A lone lysine stands out from the largely hydrophobic site that a nanobody addresses here on a Trm112 family protein from Xanthomonadales. All structures and binding outcomes below are predictions drawn from modelled interfaces, not measurements.

Target sequence: MLNPQLLDILCCPTSKVPLRLLRADELAAVNHALAQQAGDGSTPPAWEAGLVTRDRRTLYRIDAGIPVLLVDAALAVADIARFPEA

Starting nanobody sequence: QVKLQESGGGLVQPGGSLRLSCASSVPVSSLMFIGWYRQAPGKQRELVAGINDGDITKYADSVKGRFTISRDDAKNTVFLQMNSLTTEDTAVYYCNALDLADGELPQYWGQGTQVTVSS

Structure prediction before any mutation:
């Protein structure tokens, strides 16, 4: 379990931009977009939590309290329809 | 695996200073986070200060303005300069690092070094 106090010091592994926890409305938008990928049998599970870079460009999921900081698992905010404004 | 070795603890009078060192077996610039926790008797371990791989620092409110974290990439070492010490700073201080490996954040801990502030 990662210490929650560290969430605001973690950075995107590629851009080094600081991360923050997704708000509930942002997480809902991500999960809505993930559900729209239905019909291929490879639709990923809904996220229980997630992080976004502070420039609001890149998203990473949190699995069981642990950020998944893989470039190949990241989502682009630009690809998330109706992602809430700041 | 990452091995961390603390040094620099000891006994000091209130108002005094100490500098803690944490030597890392890997480049400190490659770690997602490296920093210091402390644990006083009967209390939970708490974050004191840390630095990430993007040179962003974080301090507990109780140490801001008195403690300074720094790193020396050539020596693979992180330092905690502790000034204006009070008895409330008495604790075992632990070096802690987070690496990034295959999207996971494995944690590593040193064995701890005792800091005692007493007149």

Numbering is sequential along each chain rather than by an antibody scheme. In the starting model, the binder's Phe33, Leu47 and Leu98 pack against a target helix bearing Leu6 and Ile9, while CDR3 reaches the target loop around Leu69. The lysine, target Lys16, pairs with binder Asp53.

## Trial 1

Changing leucine 98 to methionine and glycine 103 to leucine, both in CDR3, gives a variant predicted to perform worse than the starting design. Leu98 originally packs on target Leu2 and Leu6, and Gly103 forms a backbone hydrogen bond with target Leu69. The variant has no reliable pose, so either substitution could be responsible. Neither is kept.

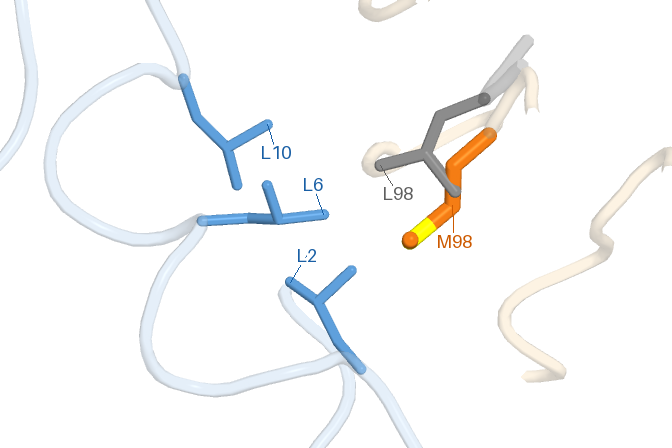
Leucine 98 to methionine, overlaid on the earlier pose near target Leu2, Leu6 and Leu10, with the old side chain gray, the new one orange and target residues blue. In every panel, a dashed line is a polar contact in that particular model; the description keeps to bonds found in a majority of the models.

## Trial 2

Binding is modelled for leucine 98 to valine, aspartate 102 to valine and glutamine 107 to glycine, which together hurt it. Of these CDR3 residues, Asp102 only grazes target Leu70 and Gln107 has no lasting contact. The shorter valine may not reach target Leu2 and Leu6 as Leu98 does, but no dependable pose emerges to show this. The starting design stays.

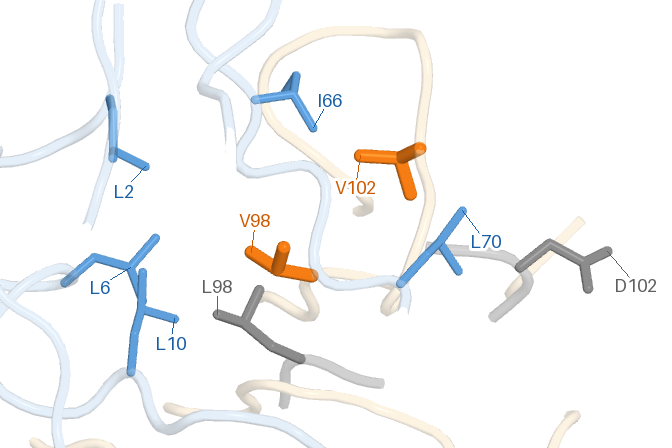
Leucine 98 to valine and aspartate 102 to valine, with target Leu2, Leu6, Leu10, Ile66 and Leu70.

## Trial 3

In CDR3, leucine 100 to isoleucine with glycine 103 to arginine is a predicted loss for binding. Leu100 packs on target Pro13 and Leu69, close to the backbone bond made by Gly103. Isoleucine branches nearer the backbone and arginine is less accommodating of tight turns than glycine, so either might distort the loop. The variant cannot be placed with confidence and is dropped.

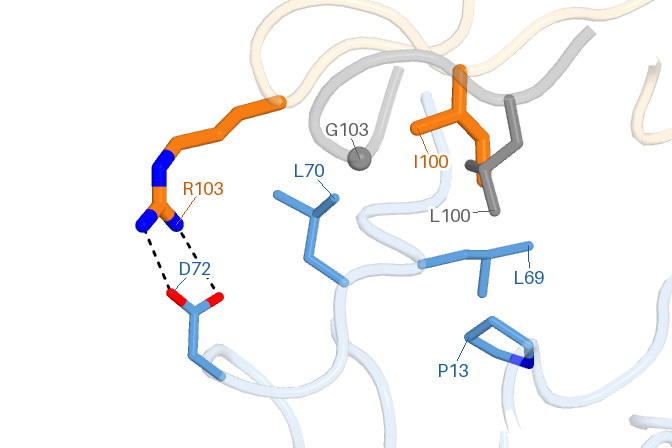
Glycine 103 to arginine and leucine 100 to isoleucine, with target Pro13, Leu69, Leu70 and Asp72.

## Trial 4

With glycine 50 to methionine in CDR2, plus aspartate 102 to arginine and glutamine 107 to glutamate in CDR3, the model suggests stronger binding than at the start. Gly50 merely brushes target Ile9, whereas Met50 packs on target Leu6, plausibly filling space against the helix. Arg102 packs on target Leu70, which the shorter aspartate hardly reaches, and position 107 remains out of contact.

Binder Met32, Phe33 and Leu47 gain packing on target Leu69, Leu10 and Gln5, respectively, while Asn52, Leu98 and Leu100 lose theirs on target Ile9, Leu2 and Pro13. Credit cannot be divided, and all three substitutions carry forward.

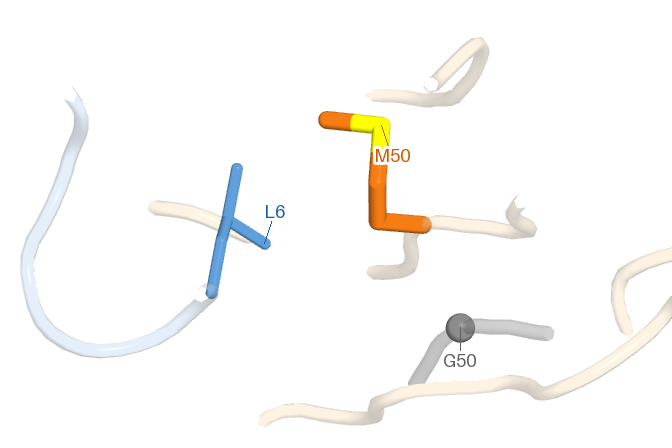
Glycine 50 to methionine, with target Leu6.

## Trial 5

With phenylalanine 33 to arginine in CDR1 and glycine 103 to isoleucine in CDR3, the binder is expected to bind much less tightly than the best design so far. Phe33 packs on target Leu6, Ile9 and Leu10, a nonpolar patch probably unsuited to a charge. Gly103 by now only skims target Ile66, Val68 and Leu70. No credible pose results, and both substitutions are discarded.

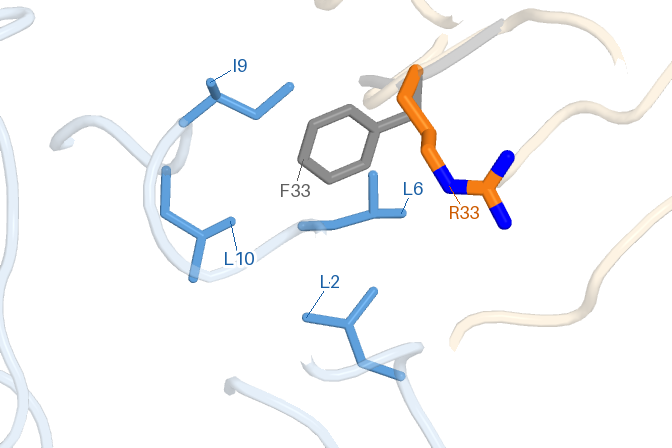
Phenylalanine 33 to arginine, overlaid on the earlier pose near target Leu2, Leu6, Ile9 and Leu10.

## Trial 6

Changing aspartate 55 to glycine and threonine 57 to methionine leaves predicted binding about the same. Both lie in CDR2, at the margin of the interface. Position 55 has no stable contact either way, and Met57 grazes target Ile9 just as threonine does. Neither is retained.

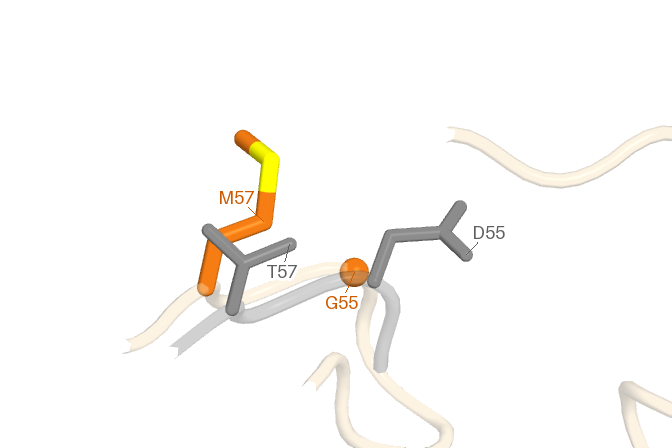
Threonine 57 to methionine and aspartate 55 to glycine, with no target residue near enough to draw.

## Trial 7

The variant with lysine 58 to arginine in CDR2 and leucine 105 to arginine in CDR3 is predicted to perform worse than the best design so far. Arg58 keeps the salt bridge to target Asp8, packs on it and hydrogen bonds to the backbone of target Gln5, but loses the lysine's packing on Gln5 and Ile9. Arg105 gives up the leucine's contacts with target Met1, Leu2 and Ile66.

Binder Leu100 gains packing on target Pro67 and a backbone bond to Leu69, but the lost nonpolar contacts apparently count for more. The pair is dropped.

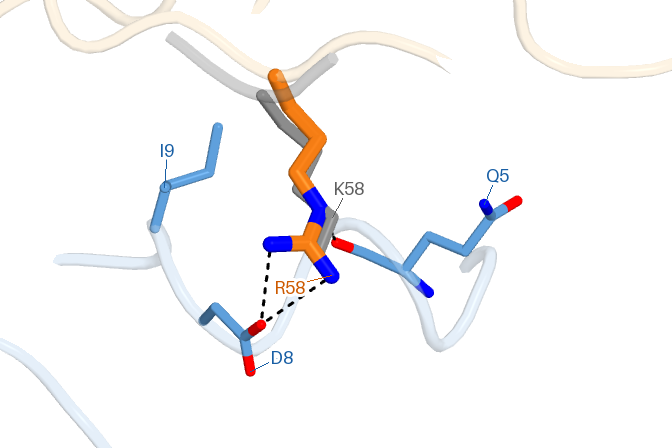
Lysine 58 to arginine, with target Gln5, Asp8 and Ile9.

## Trial 8

Binding is computed for asparagine 52 to methionine in CDR2, with leucine 100 to phenylalanine and arginine 102 to glycine in CDR3, and it suffers badly. Methionine cannot reproduce the hydrogen bond from the Asn52 side chain to the backbone of target Ile9, and glycine removes the packing on target Leu70. Leu100 at this stage lightly touches target Leu10, Pro67 and Leu69. Without a trustworthy pose the causes remain entangled, and nothing is kept.

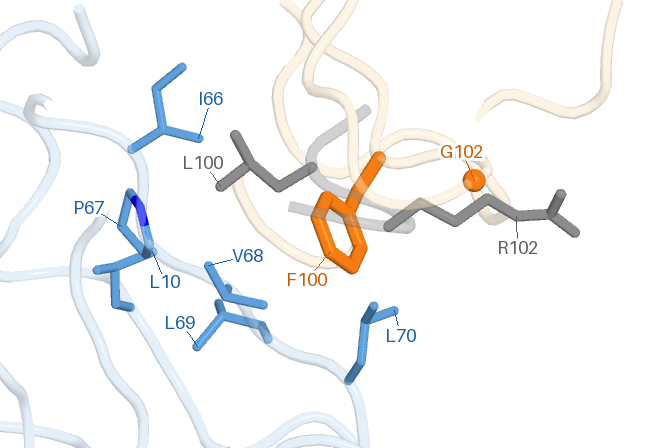
Leucine 100 to phenylalanine and arginine 102 to glycine, overlaid on the earlier pose near target Leu10 and Ile66 through Leu70.

## Trial 9

Phenylalanine 33 to tryptophan in CDR1, with threonine 57 to methionine in CDR2, is a large predicted loss. The variant has no convincing pose and is set aside. Since Met57 is tolerated in trial 6, tryptophan is the likelier cause: its larger ring may not fit where Phe33 meets target Leu6, Ile9 and Leu10.

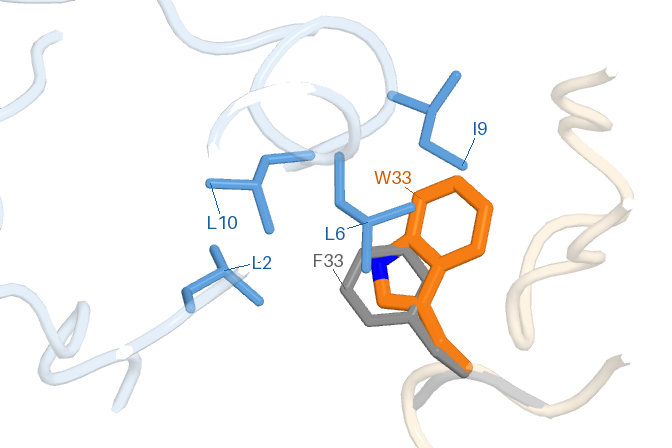
Phenylalanine 33 to tryptophan, overlaid on the earlier pose near target Leu2, Leu6, Ile9 and Leu10.

## Trial 10

With glycine 54 to valine in CDR2 and proline 106 to leucine in CDR3, the modelled binder appears to bind more strongly than the best design so far. Val54 packs on target Lys16, where glycine has no steady contact, presumably using the nonpolar stem of the lysine. Position 106 stays clear of the target, though replacing proline could relax CDR3, and binder Leu100 gains packing on target Pro67. Both substitutions carry forward.

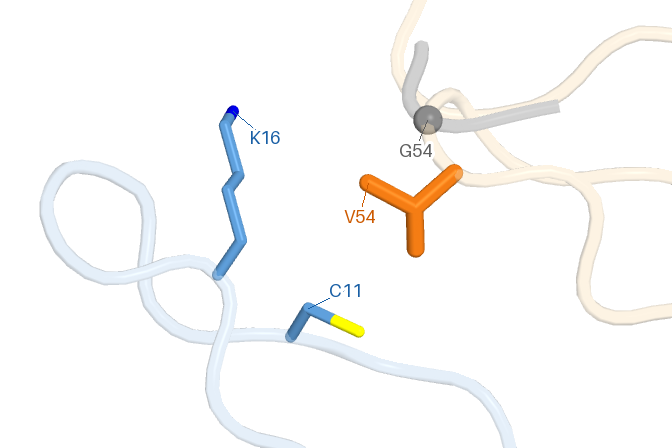
Glycine 54 to valine, with target Cys11 and Lys16.

## Trial 11

With aspartate 55 to glycine and threonine 57 to methionine in CDR2, plus glutamate 104 to tyrosine in CDR3, the binder is expected to bind about as tightly as before. Position 55 again makes no lasting contact, and position 57 still only grazes target Ile9. Tyr104, like the glutamate, just brushes target Ile66. None is adopted.

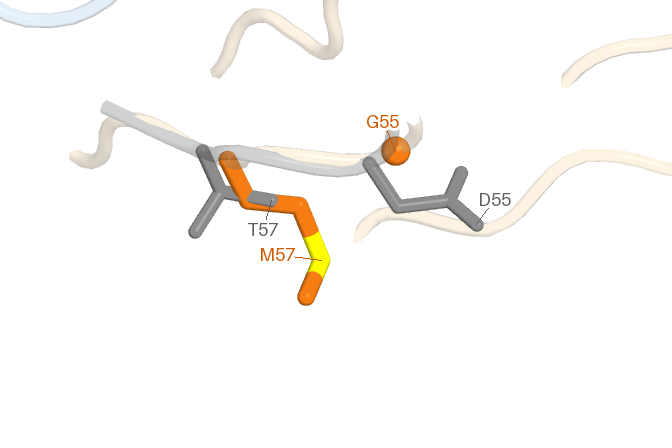
Threonine 57 to methionine and aspartate 55 to glycine, with no target residue within drawing range.

## Trial 12

Changing aspartate 99 to leucine and glutamate 104 to tyrosine, both in CDR3, strengthens predicted binding. Tyr104 now packs on target Ile66 and Val68, nonpolar partners better suited to a ring than a carboxylate. Binder Met32 and Leu100 gain packing on target Pro13, and Gly103 recovers its backbone bond to target Leu69. Leu100 loses target Pro67, and Leu105 loses target Met1.

Position 99 has no steady target contact before or after. Because the same tyrosine brings no gain in trial 11, Leu99 may help indirectly by reshaping the loop. Both carry forward.

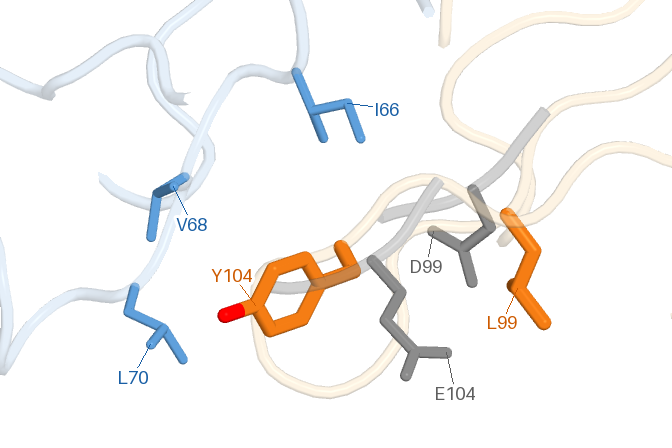
Glutamate 104 to tyrosine and aspartate 99 to leucine, with target Ile66, Val68 and Leu70.

## Trial 13

The variant with asparagine 52 to glutamate in CDR2 and arginine 102 to aspartate in CDR3 is predicted to perform far worse than the best design so far. It has no reliable pose and is discarded. Arg102 by now only grazes target Leu70, so suspicion falls more on losing the Asn52 hydrogen bond to the backbone of target Ile9. Glutamate lacks the amide donor and brings a charge toward target Asp8.

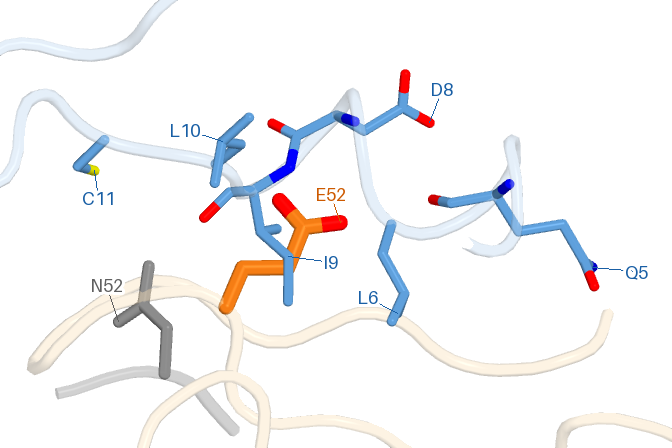
Asparagine 52 to glutamate, overlaid on the earlier pose near target Gln5, Leu6 and Asp8 through Cys11.

## Trial 14

Binding is modelled for phenylalanine 33 to valine in CDR1, with leucine 98 to glycine and leucine 105 to proline in CDR3, and it falls sharply. Valine probably cannot span target Leu6, Ile9 and Leu10 as Phe33 does. Both leucines now touch target Leu2 only lightly, but glycine and proline could alter the loop's shape. No dependable pose is found, and all three are dropped.

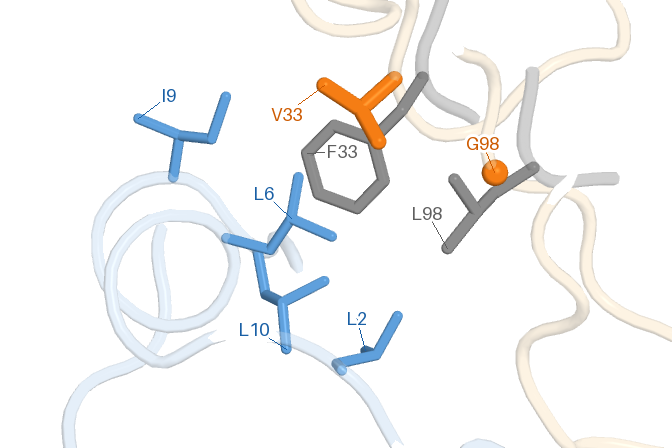
Phenylalanine 33 to valine and leucine 98 to glycine, with target Leu2, Leu6, Ile9 and Leu10.

## Trial 15

Aspartate 53 to serine in CDR2, with glycine 103 to arginine in CDR3, is a predicted loss. Serine forfeits the salt bridge to target Lys16. Arg103 trades the backbone bond to target Leu69 for a salt bridge with target Asp63, but lies near target Arg61, where repulsion may offset the gain. Binder Met32 and Leu100 leave target Pro13, while Met32 gains target Leu10 and Phe33 gains target Leu2. Neither substitution is kept.

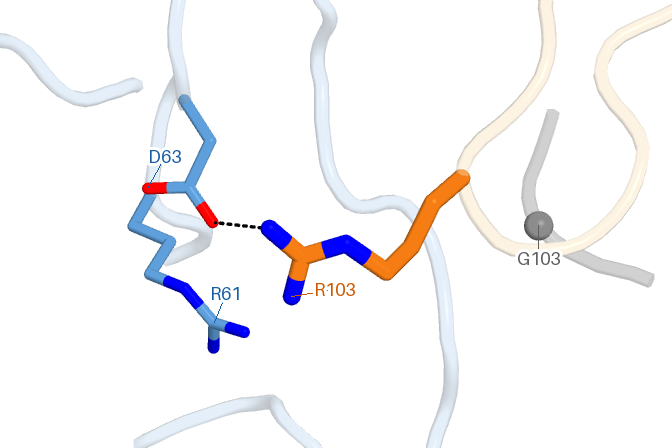
Glycine 103 to arginine, with the old binder overlaid on the new pose near target Arg61 and Asp63.

## Trial 16

With leucine 100 to glutamine and tyrosine 104 to arginine, both in CDR3, the model suggests weaker binding than for the best design so far. Gln100 still packs on target Leu69 and hydrogen bonds to its backbone, but loses target Pro13. Arg104 abandons the tyrosine's packing on target Ile66 and Val68. Binder Met32 also loses Pro13, and Gly103 loses its backbone bond. Polar side chains seem a poor match for this surface, and the pair is dropped.

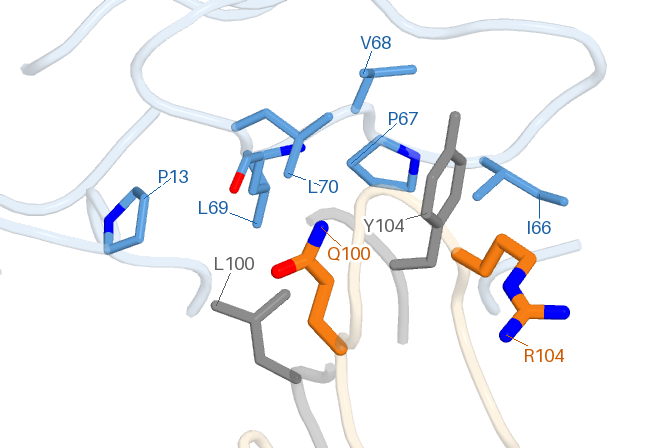
Leucine 100 to glutamine and tyrosine 104 to arginine, with target Pro13 and Ile66 through Leu70.

## Trial 17

With methionine 50 to tryptophan and threonine 57 to methionine, both in CDR2, the binder is expected to bind far less tightly. No credible pose emerges, and neither is kept. Met50 packs on target Leu6 and Ile9, whereas Thr57 only skims Ile9 and accepts methionine in trials 6 and 11. A rigid tryptophan therefore probably overfills the space that flexible Met50 occupies.

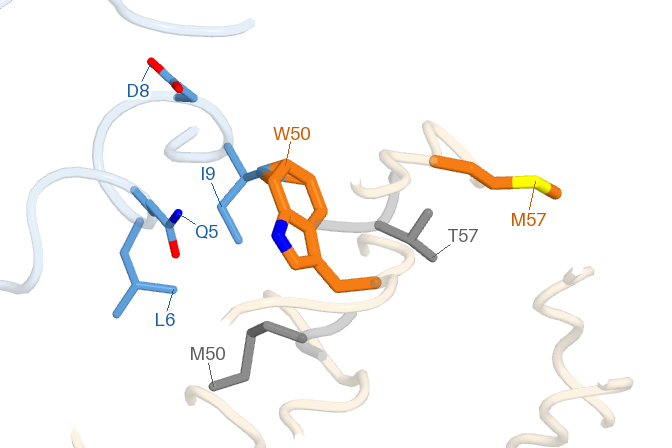
Methionine 50 to tryptophan and threonine 57 to methionine, with target Gln5, Leu6, Asp8 and Ile9.

## The final design

The best design overall comes from trial 12 and carries Met50, Val54, Leu99, Arg102, Tyr104, Leu106 and Glu107. It is predicted to bind far better than the starting nanobody, with moderate confidence in the modelled interface.

Final sequence: QVKLQESGGGLVQPGGSLRLSCASSVPVSSLMFIGWYRQAPGKQRELVAMINDVDITKYADSVKGRFTISRDDAKNTVFLQMNSLTTEDTAVYYCNALLLARGYLLEYWGQGTQVTVSS

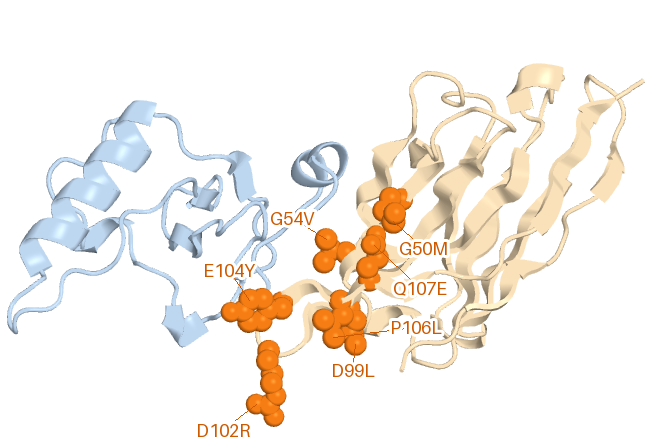
The final complex, with the target pale blue, the binder pale orange and side chains that differ from the start as orange spheres.

## What the target wants

The predictions favor close-fitting hydrophobic side chains against target Leu6, Ile9 and Leu10, chiefly binder Phe33 and Met50, supported by Leu47 and Ile56. On the target's loops, they favor binder Met32 and Leu100 against Pro13, Leu100 against Leu69, and an aromatic Tyr104 over Ile66 and Val68, accompanied by Leu99. Glycine suits position 103, where the backbone bonds to target Leu69.

Around this core, the favored design keeps binder Asn52 bonded to the backbone of target Ile9 and Tyr37 bonded to target Asn3. Binder Lys58 pairs with target Asp8, and Asp53 with target Lys16, against which Val54 also packs.

Every trial combines substitutions, so single-position lessons are inferences. Even so, the predictions argue against tryptophan at binder position 33 or 50, a small or charged residue at 33, replacing Asn52 or Gly103, and polar or charged residues in place of Leu100, Tyr104 or Leu105. The changes tried at positions 55 and 57 appear to offer little.